# Design review: a minibinder against phosphoenolpyruvate--glycerone phosphotransferase

The binder covered a patch of phosphoenolpyruvate--glycerone phosphotransferase from Actinomycetota where a helix bearing hydrophobic, hydroxyl and acidic side chains lay beside a second helix and several loops. The structures and outcomes described here were all predicted by computation, not measured.

Target sequence: MVGLVLVSHSSKVAEGTAELVEQMAGEVRVRSVGGDAEGGIGTDPERIQSAIEEIDSGDGVLVFMDLGSAILSAETVLEMLDADLRDRTRLVNAPFVEGAFAAGVAAAAGSDLEECLEAADQARTEPKIPDQ

Starting design, a 93-residue minibinder: SREERLVREMQSILARLLARFYGPEAGRAIMAEVNKVASPITDPDELTERILGIIRRRGKEYAEELGIPEVEFRDFVKIAEAALRMLIAKARQ

Predicted starting complex, target first:
Amino acid sequence: MVGLVLVSHSSKVAEGTAELVEQMAGEVRVRSVGGDAEGGIGTDPERIQSAIEEIDSGDGVLVFMDLGSAILSAETVLEMLDADLRDRTRLVNAPFVEGAFAAGVAAAAGSDLEECLEAADQARTEPKIPDQ
Amino acid sequence: SREERLVREMQSILARLLARFYGPEAGRAIMAEVNKVASPITDPDELTERILGIIRRRGKEYAEELGIPEVEFRDFVKIAEAALRMLIAKARQ
Repeated sequence: MVGLVLVSHSSKVAEGTAELVEQMAGEVRVRSVGGDAEGGIGTDPERIQSAIEEIDSGDGVLVFMDLGSAILSAETVLEMLDADLRDRTRLVNAPFVEGAFAAGVAAAAGSDLEECLEAADQARTEPKIPDQ
Repeated sequence: SREERLVREMQSILARLLARFYGPEAGRAIMAEVNKVASPITDPDELTERILGIIRRRGKEYAEELGIPEVEFRDFVKIAEAALRMLIAKARQ
């Protein structure tokens, strides 16, 4: 099953999004990564790397990022992964909550890495308020 | 040498990170300061500490001038350190 890693500056944002995906999208493989070692706001590249390595089943990993340095942190980690894992790890360019939910639904349905990524990418163009 | 090649890789990744975070102009300015100290240093761990010192001082000044939030700057220091130390660790495998 495709694994999801949710990276945020806030542990509460990452954990809350993971809970929503797990409860609403079905049985999914999700890890939340957020906050600094003292419980404050920040990101930790080593924790991101560990989460990717731990969630990988061989079917690929999708990484979701909320803001600013979370993106740079995840990009840096991706460059540093072993080549095989790097090749099956994708950074998702989609809204954090909507993308993670869409990918989670697809993963729970047994979709492969590219199908899960495509589902998440569609969230980028979906307005929250239609016809405004 | 093997250490010289590692130092060049460290400088290369740092230049990309600085350009990505600060933009190309400020990134190049900070990198120029790094390059002034890198030439006499062959120990990658010592070079890492010197680079982080420059980022914590000069990089902070640039972040303030550019209006970059303090939490973003603090995270950038962690990212730069992690990248440099991961390169060193890989080279020592």

From binder helix 1, L17, R20 and F21 gathered around target L72, while R16 and R20 formed salt bridges with target E79 and E75, respectively. Binder helix 4 ran from target H9, I41 and S69 at one end of the patch to target M80 at the other. Each variant was built on and compared with the best design so far, called the baseline.

## 1. I13->Y

I13->Y, in helix 1, was predicted to improve binding. Isoleucine had only grazed target E79 and M80, whereas tyrosine lay against E79 and hydrogen-bonded to it. Its reach and hydroxyl probably outweighed the loss of binder R16's salt bridge. This variant became the baseline.

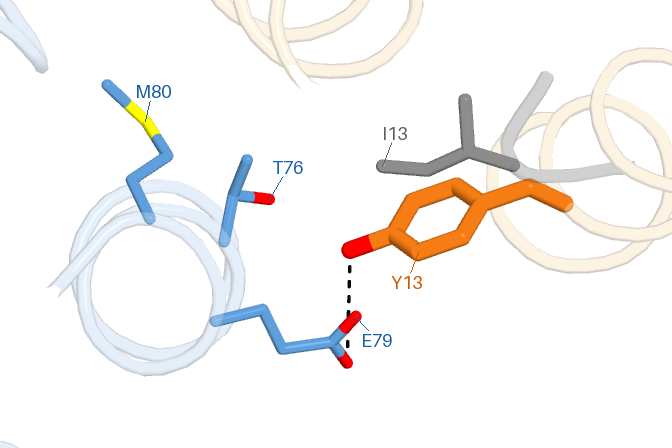
I13->Y beside target T76, E79 and M80, with the old side chain gray, the new one orange and target residues blue. In every panel, a dashed line is a polar contact in that particular model; the text follows the consensus of the predictions, so the two can differ.

## 2. T48->V/D75->N

The predicted effect of T48->V/D75->N was negative. Binder position 48, in helix 3, made no lasting target contact in either form. In helix 4, N75 hydrogen-bonded to target H9 and S69 but lacked the aspartate's bonds to target T43. The pair alone could not show which replacement was responsible.

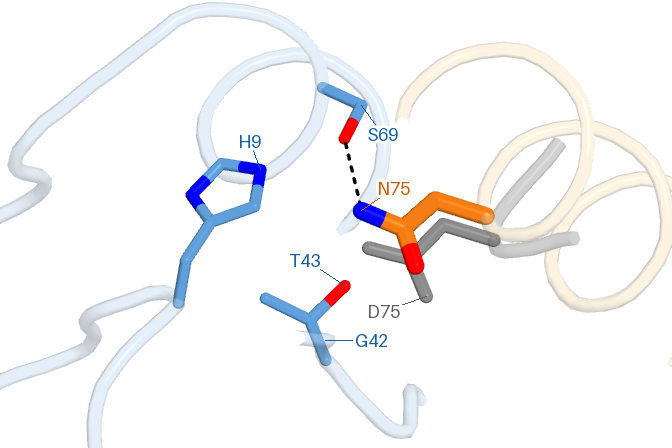
D75->N with target H9, G42, T43 and S69.

## 3. D75->E/K78->R

D75->E/K78->R was predicted to be harmful. The glutamate kept hydrogen bonds to target T43 but not S69, and binder position 78 stayed peripheral. Binder V71 and E72 also lost touch with target I41 and H9, so the longer acid may have fitted these loops poorly, although it was not tested alone.

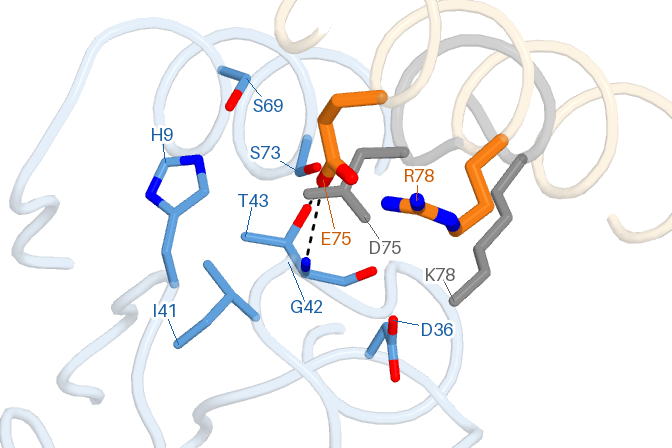
D75->E/K78->R among target residues including D36, G42, T43 and S69.

## 4. F76->H/K78->T

Together, F76->H/K78->T were predicted to impair binding. Threonine reached target P45, but histidine kept little of the phenylalanine's packing against target L72, which binder L17 also left. Poorer hydrophobic cover of that leucine was a plausible cause.

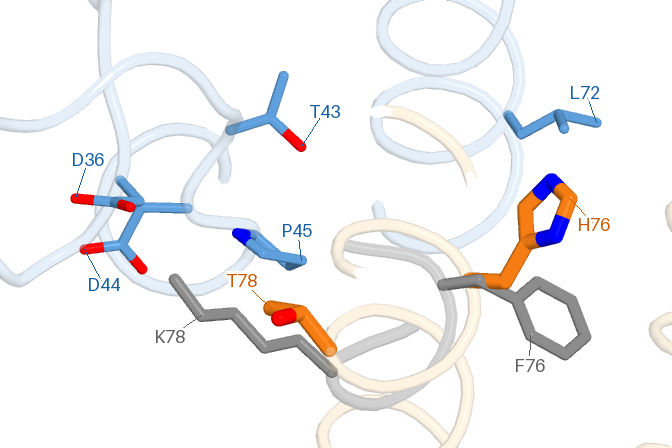
F76->H/K78->T near target D36, T43, P45 and L72.

## 5. K90->L

K90->L, near the end of helix 4, had a negative predicted effect. Lysine had donated a hydrogen bond to the backbone of target E79, while leucine found no stable partner. Removing a positive charge near target R86 apparently did not compensate.

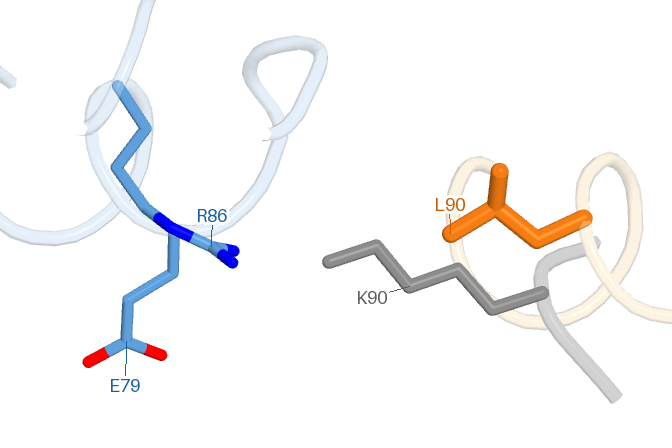
K90->L with target E79 and R86.

## 6. S12->E/E25->R

S12->E/E25->R was predicted to be harmless but no real help, and the baseline stood. These positions, in helices 1 and 2, had no persistent target contact before or after, which probably explained why their charges mattered little.

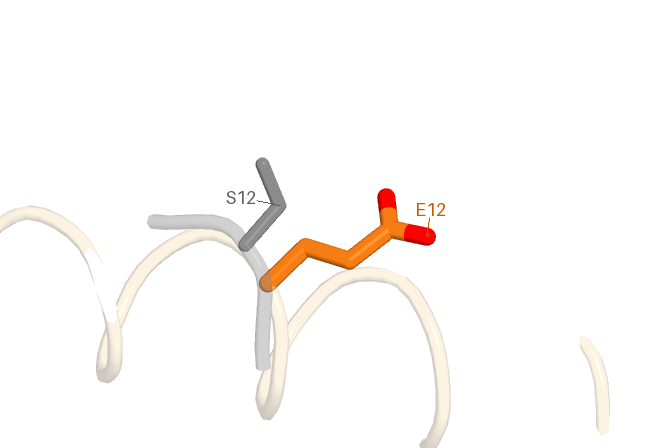
S12->E, with no target residue near enough to draw.

## 7. D75->N

On its own, D75->N was predicted to impair binding. The amide retained hydrogen bonds to target T43 and S69, though packing against T43 lapsed, as did binder E72's against target H9 and G68. With other contacts gained elsewhere, these shifts did not clearly explain the result.

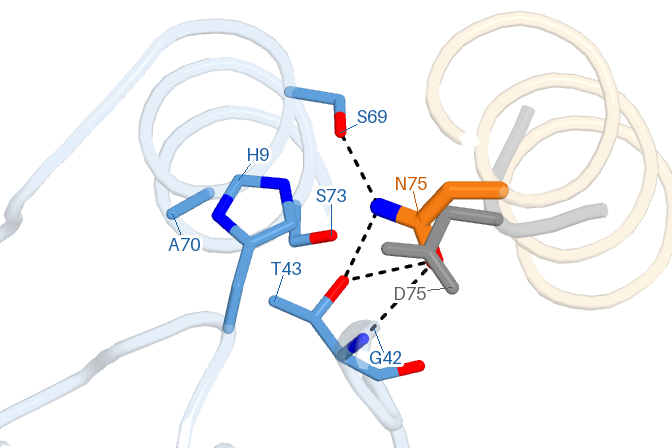
D75->N amid target H9, G42, T43, S69 and S73.

## 8. E72->L

The predicted effect of E72->L, in helix 4, was strongly negative. The glutamate had hydrogen-bonded to target H9 and to both the side chain and backbone of target S69, which a leucine side chain cannot do. The variant could not be placed reliably on the target, leaving its contacts unknown.

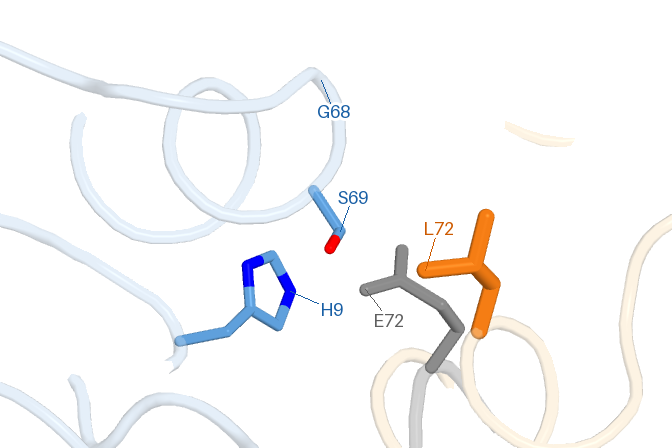
E72->L with target H9, G68 and S69.

## 9. V71->L/E72->Q

V71->L/E72->Q was predicted to be very harmful. Leucine preserved the valine's contact with target I41, but glutamine held none of the glutamate's contacts with target H9, G68 and S69. This suggested that the site preferred a carboxylate, though a cost from V71->L could not be excluded.

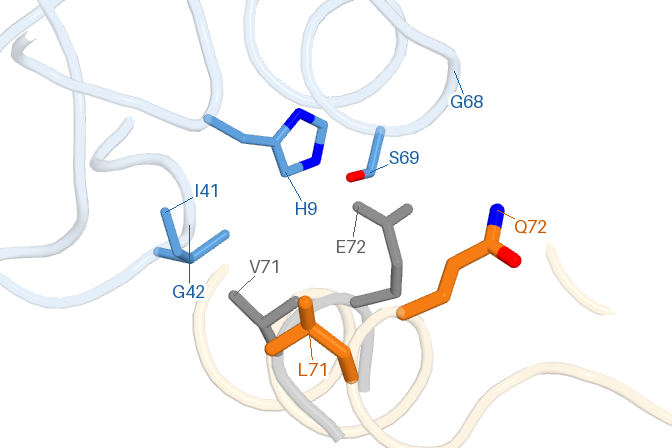
V71->L/E72->Q beside target H9, I41, G68 and S69.

## 10. D75->N/A82->Y

D75->N/A82->Y was predicted to improve binding greatly. In helix 4, A82 had touched only target P45. Tyrosine spread across target P45, E46, Q49, T76, V77 and M80 and hydrogen-bonded to Q49, while binder N75 bonded to target H9, S69 and the T43 backbone.

Because D75->N alone had been unfavorable on the same baseline, the gain pointed to Y82, probably through filling space between the two target helices. Both replacements entered the new baseline.

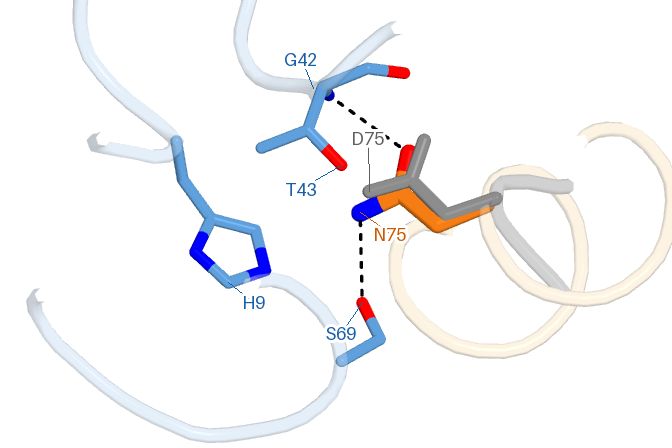
D75->N next to target H9, G42, T43 and S69.

## 11. N75->D/Y82->F

The predicted effect of N75->D/Y82->F was roughly neutral, and neither replacement was kept. Phenylalanine matched the tyrosine's packing without its hydrogen bond to target Q49, and aspartate regained a bond to the side chain of target T43. The ring seemed to matter more than its hydroxyl, although opposing effects could have cancelled.

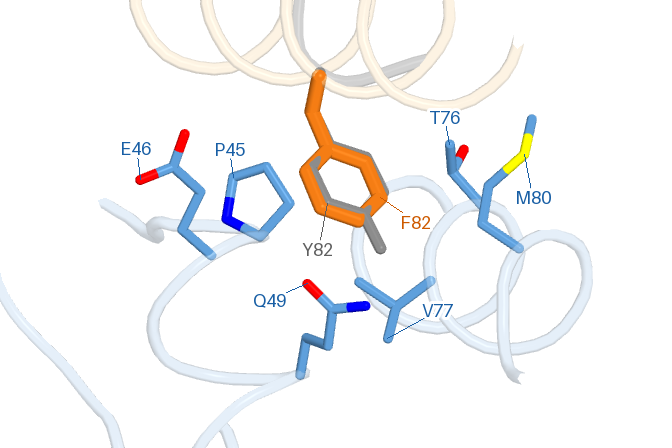
Y82->F against target P45, E46, Q49, T76, V77 and M80.

## 12. A83->F

A83->F, in helix 4, was predicted to impair binding severely. Like alanine, the ring only brushed target T76 and M80, and binder Y13 lost its packing against target T76. There may have been no room for the bulk, but the contacts did not explain so large a drop.

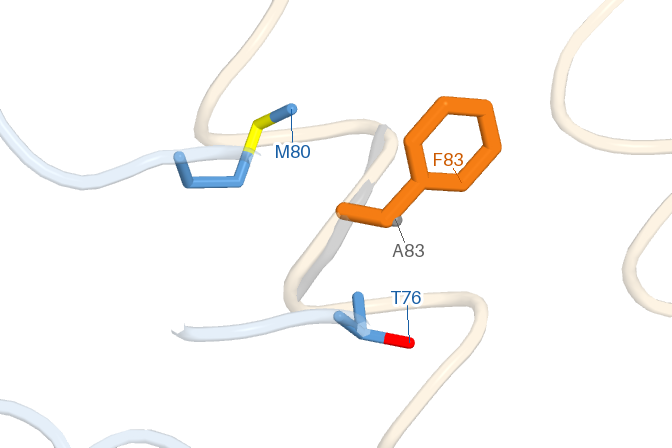
A83->F near target T76 and M80.

## 13. R20->Q/V71->M

For R20->Q/V71->M, the predicted effect was negative. Glutamine still rested on target L72 but could not keep the salt bridge to target E75. Methionine added contact with target H9 while retaining I41, perhaps too little to offset the lost charge pair.

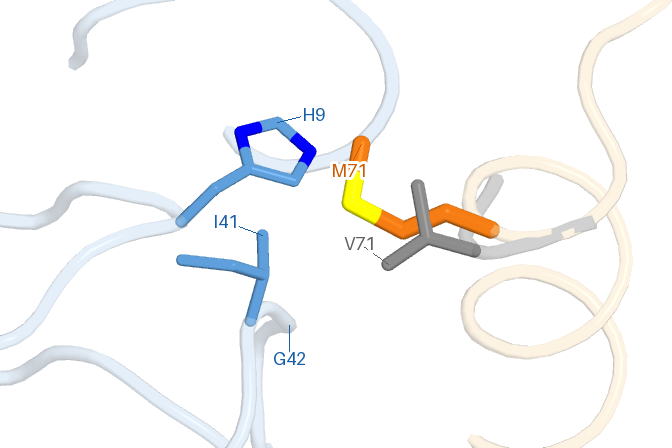
V71->M with target H9, I41 and G42.

## 14. I79->R

I79->R, midway along helix 4, was predicted to be harmful. Arginine kept the contacts with target L72, S73 and T76 and added a hydrogen bond to S73. However, binder E72 lost its hold on target G68 and the S69 backbone, suggesting that the long, charged side chain disturbed its neighbors.

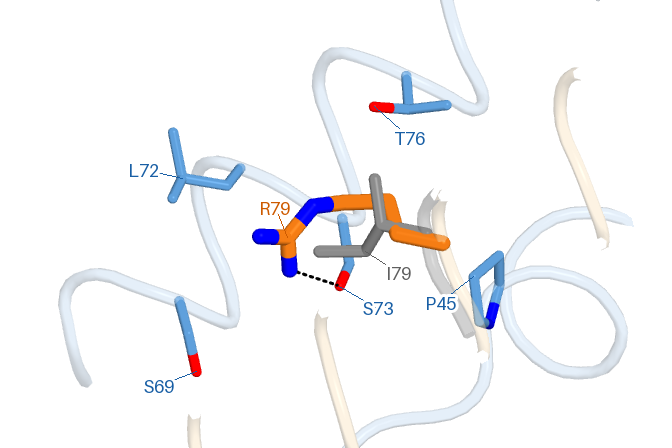
I79->R facing target L72, S73 and T76.

## 15. R20->K/N75->Y

R20->K/N75->Y had a strongly negative predicted effect. Lysine preserved the salt bridge to target E75. Tyrosine bonded to the backbone of target I41 and G42 in place of H9, T43 and S69, and binder V71 lost target I41. Crowding by the ring seemed the likelier cause, though it was not isolated.

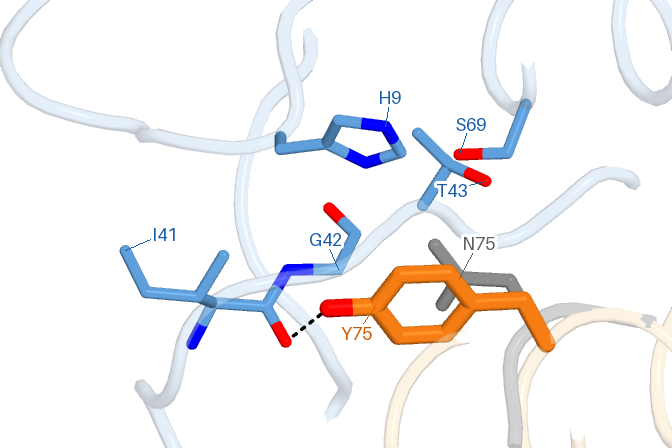
N75->Y among target H9, I41, G42, T43 and S69.

## 16. F76->Y/I79->M

F76->Y/I79->M was predicted to impair binding sharply. Tyrosine lost the phenylalanine's contact with target L72, and methionine reached target L72 and S73 but not T76. Binder Y13 also let go of target E79. Either replacement could have upset the central packing.

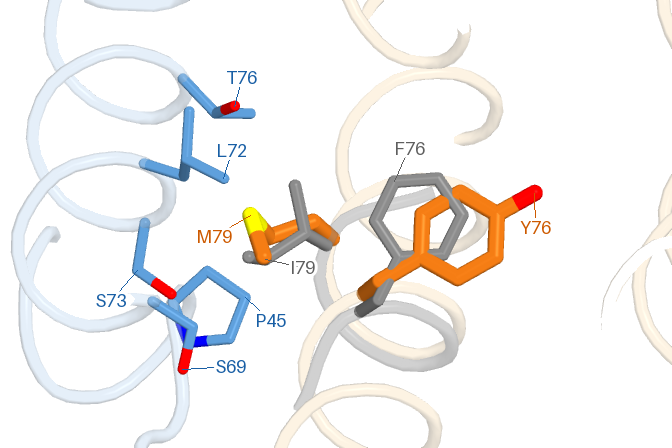
F76->Y/I79->M with target L72, S73 and T76.

## 17. E72->Y/K90->Q

The pair E72->Y/K90->Q was predicted to be harmful. Tyrosine lay against target H9 and S69 without the glutamate's hydrogen bonds. That loss probably outweighed the glutamine's new bond to the backbone of target M80.

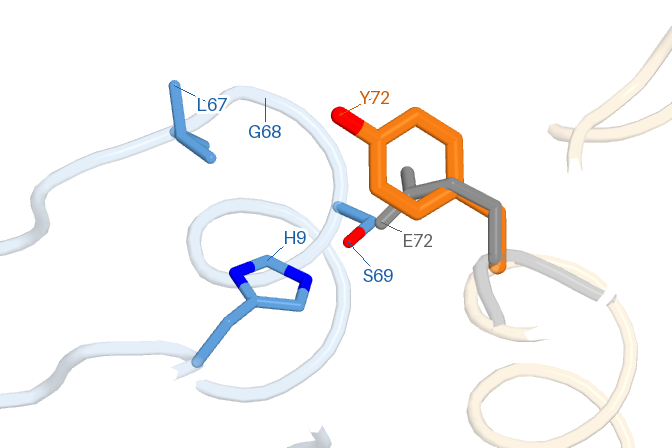
E72->Y beside target H9, L67, G68 and S69.

## 18. I79->F

I79->F was predicted to be very harmful. The ring kept target S73 but left L72 and T76 for T43, P45, I48 and V77. As with arginine here, binder E72 lost its bond to the backbone of target S69, suggesting that a larger residue compromised the nearby polar contacts.

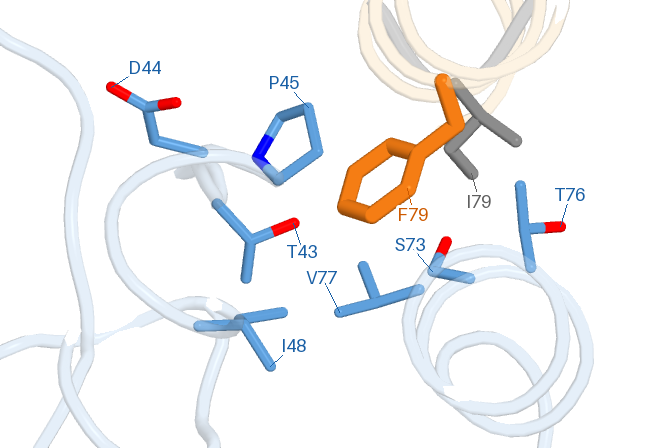
I79->F among target T43, P45, I48, S73, T76 and V77.

## 19. L17->W

The predicted effect of L17->W, in helix 1, was negative. Tryptophan stayed on target L72, added packing against T76 and E79, and hydrogen-bonded to T76. These richer contacts did not account for the outcome.

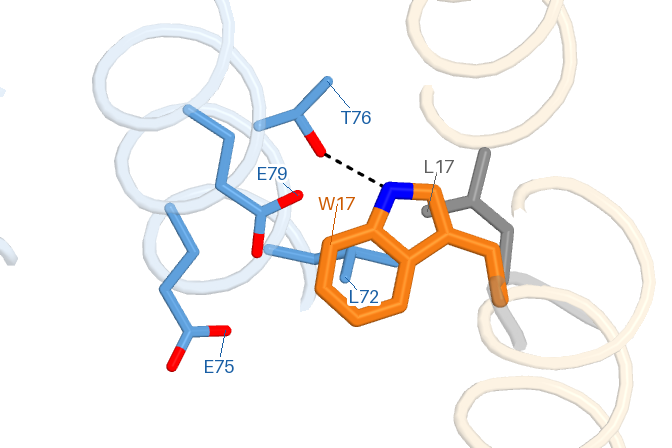
L17->W with target L72, E75, T76 and E79.

## Final design and target preferences

The best design was variant 10, which carried I13->Y/D75->N/A82->Y. It was predicted to bind far better than the starting design, and its interface was modelled with confidence.

Final sequence: SREERLVREMQSYLARLLARFYGPEAGRAIMAEVNKVASPITDPDELTERILGIIRRRGKEYAEELGIPEVEFRNFVKIAEYALRMLIAKARQ

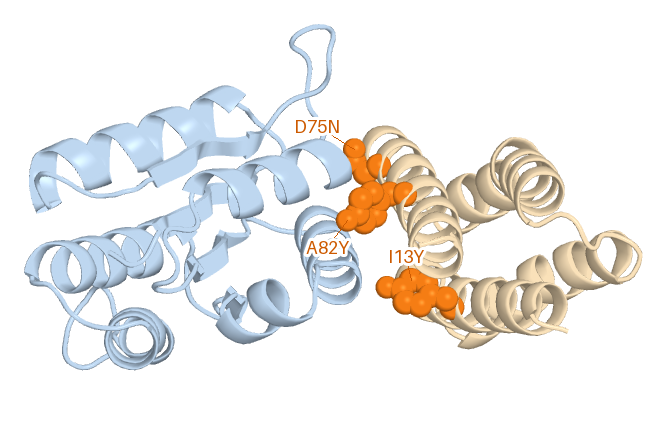
The final complex, with the target pale blue, the binder pale orange and side chains that differ from the start as orange spheres.

The predictions favored aromatic side chains at two binder positions: tyrosine at 13, reaching target E79, and a ring at 82, spanning the target helices from P45 to M80. Y82 with N75 and F82 with D75 fared about equally.

At the loop end, they favored binder E72 for hydrogen bonds to target H9 and S69, and a short polar residue at binder position 75. Aspartate beat asparagine there in the only direct comparison. In the center, they favored keeping binder L17, F76 and I79 as hydrophobic cover for target L72, with a positive charge at binder position 20 facing target E75.

The predictions argued against replacing the binder's carboxylate at 72, lengthening 75, making 76 more polar, enlarging 17, 79 or 83, or putting leucine at 90, although some of these were seen only in paired replacements. Extra contacts alone did not ensure better predicted binding, especially when existing hydrogen bonds to target S69 were lost.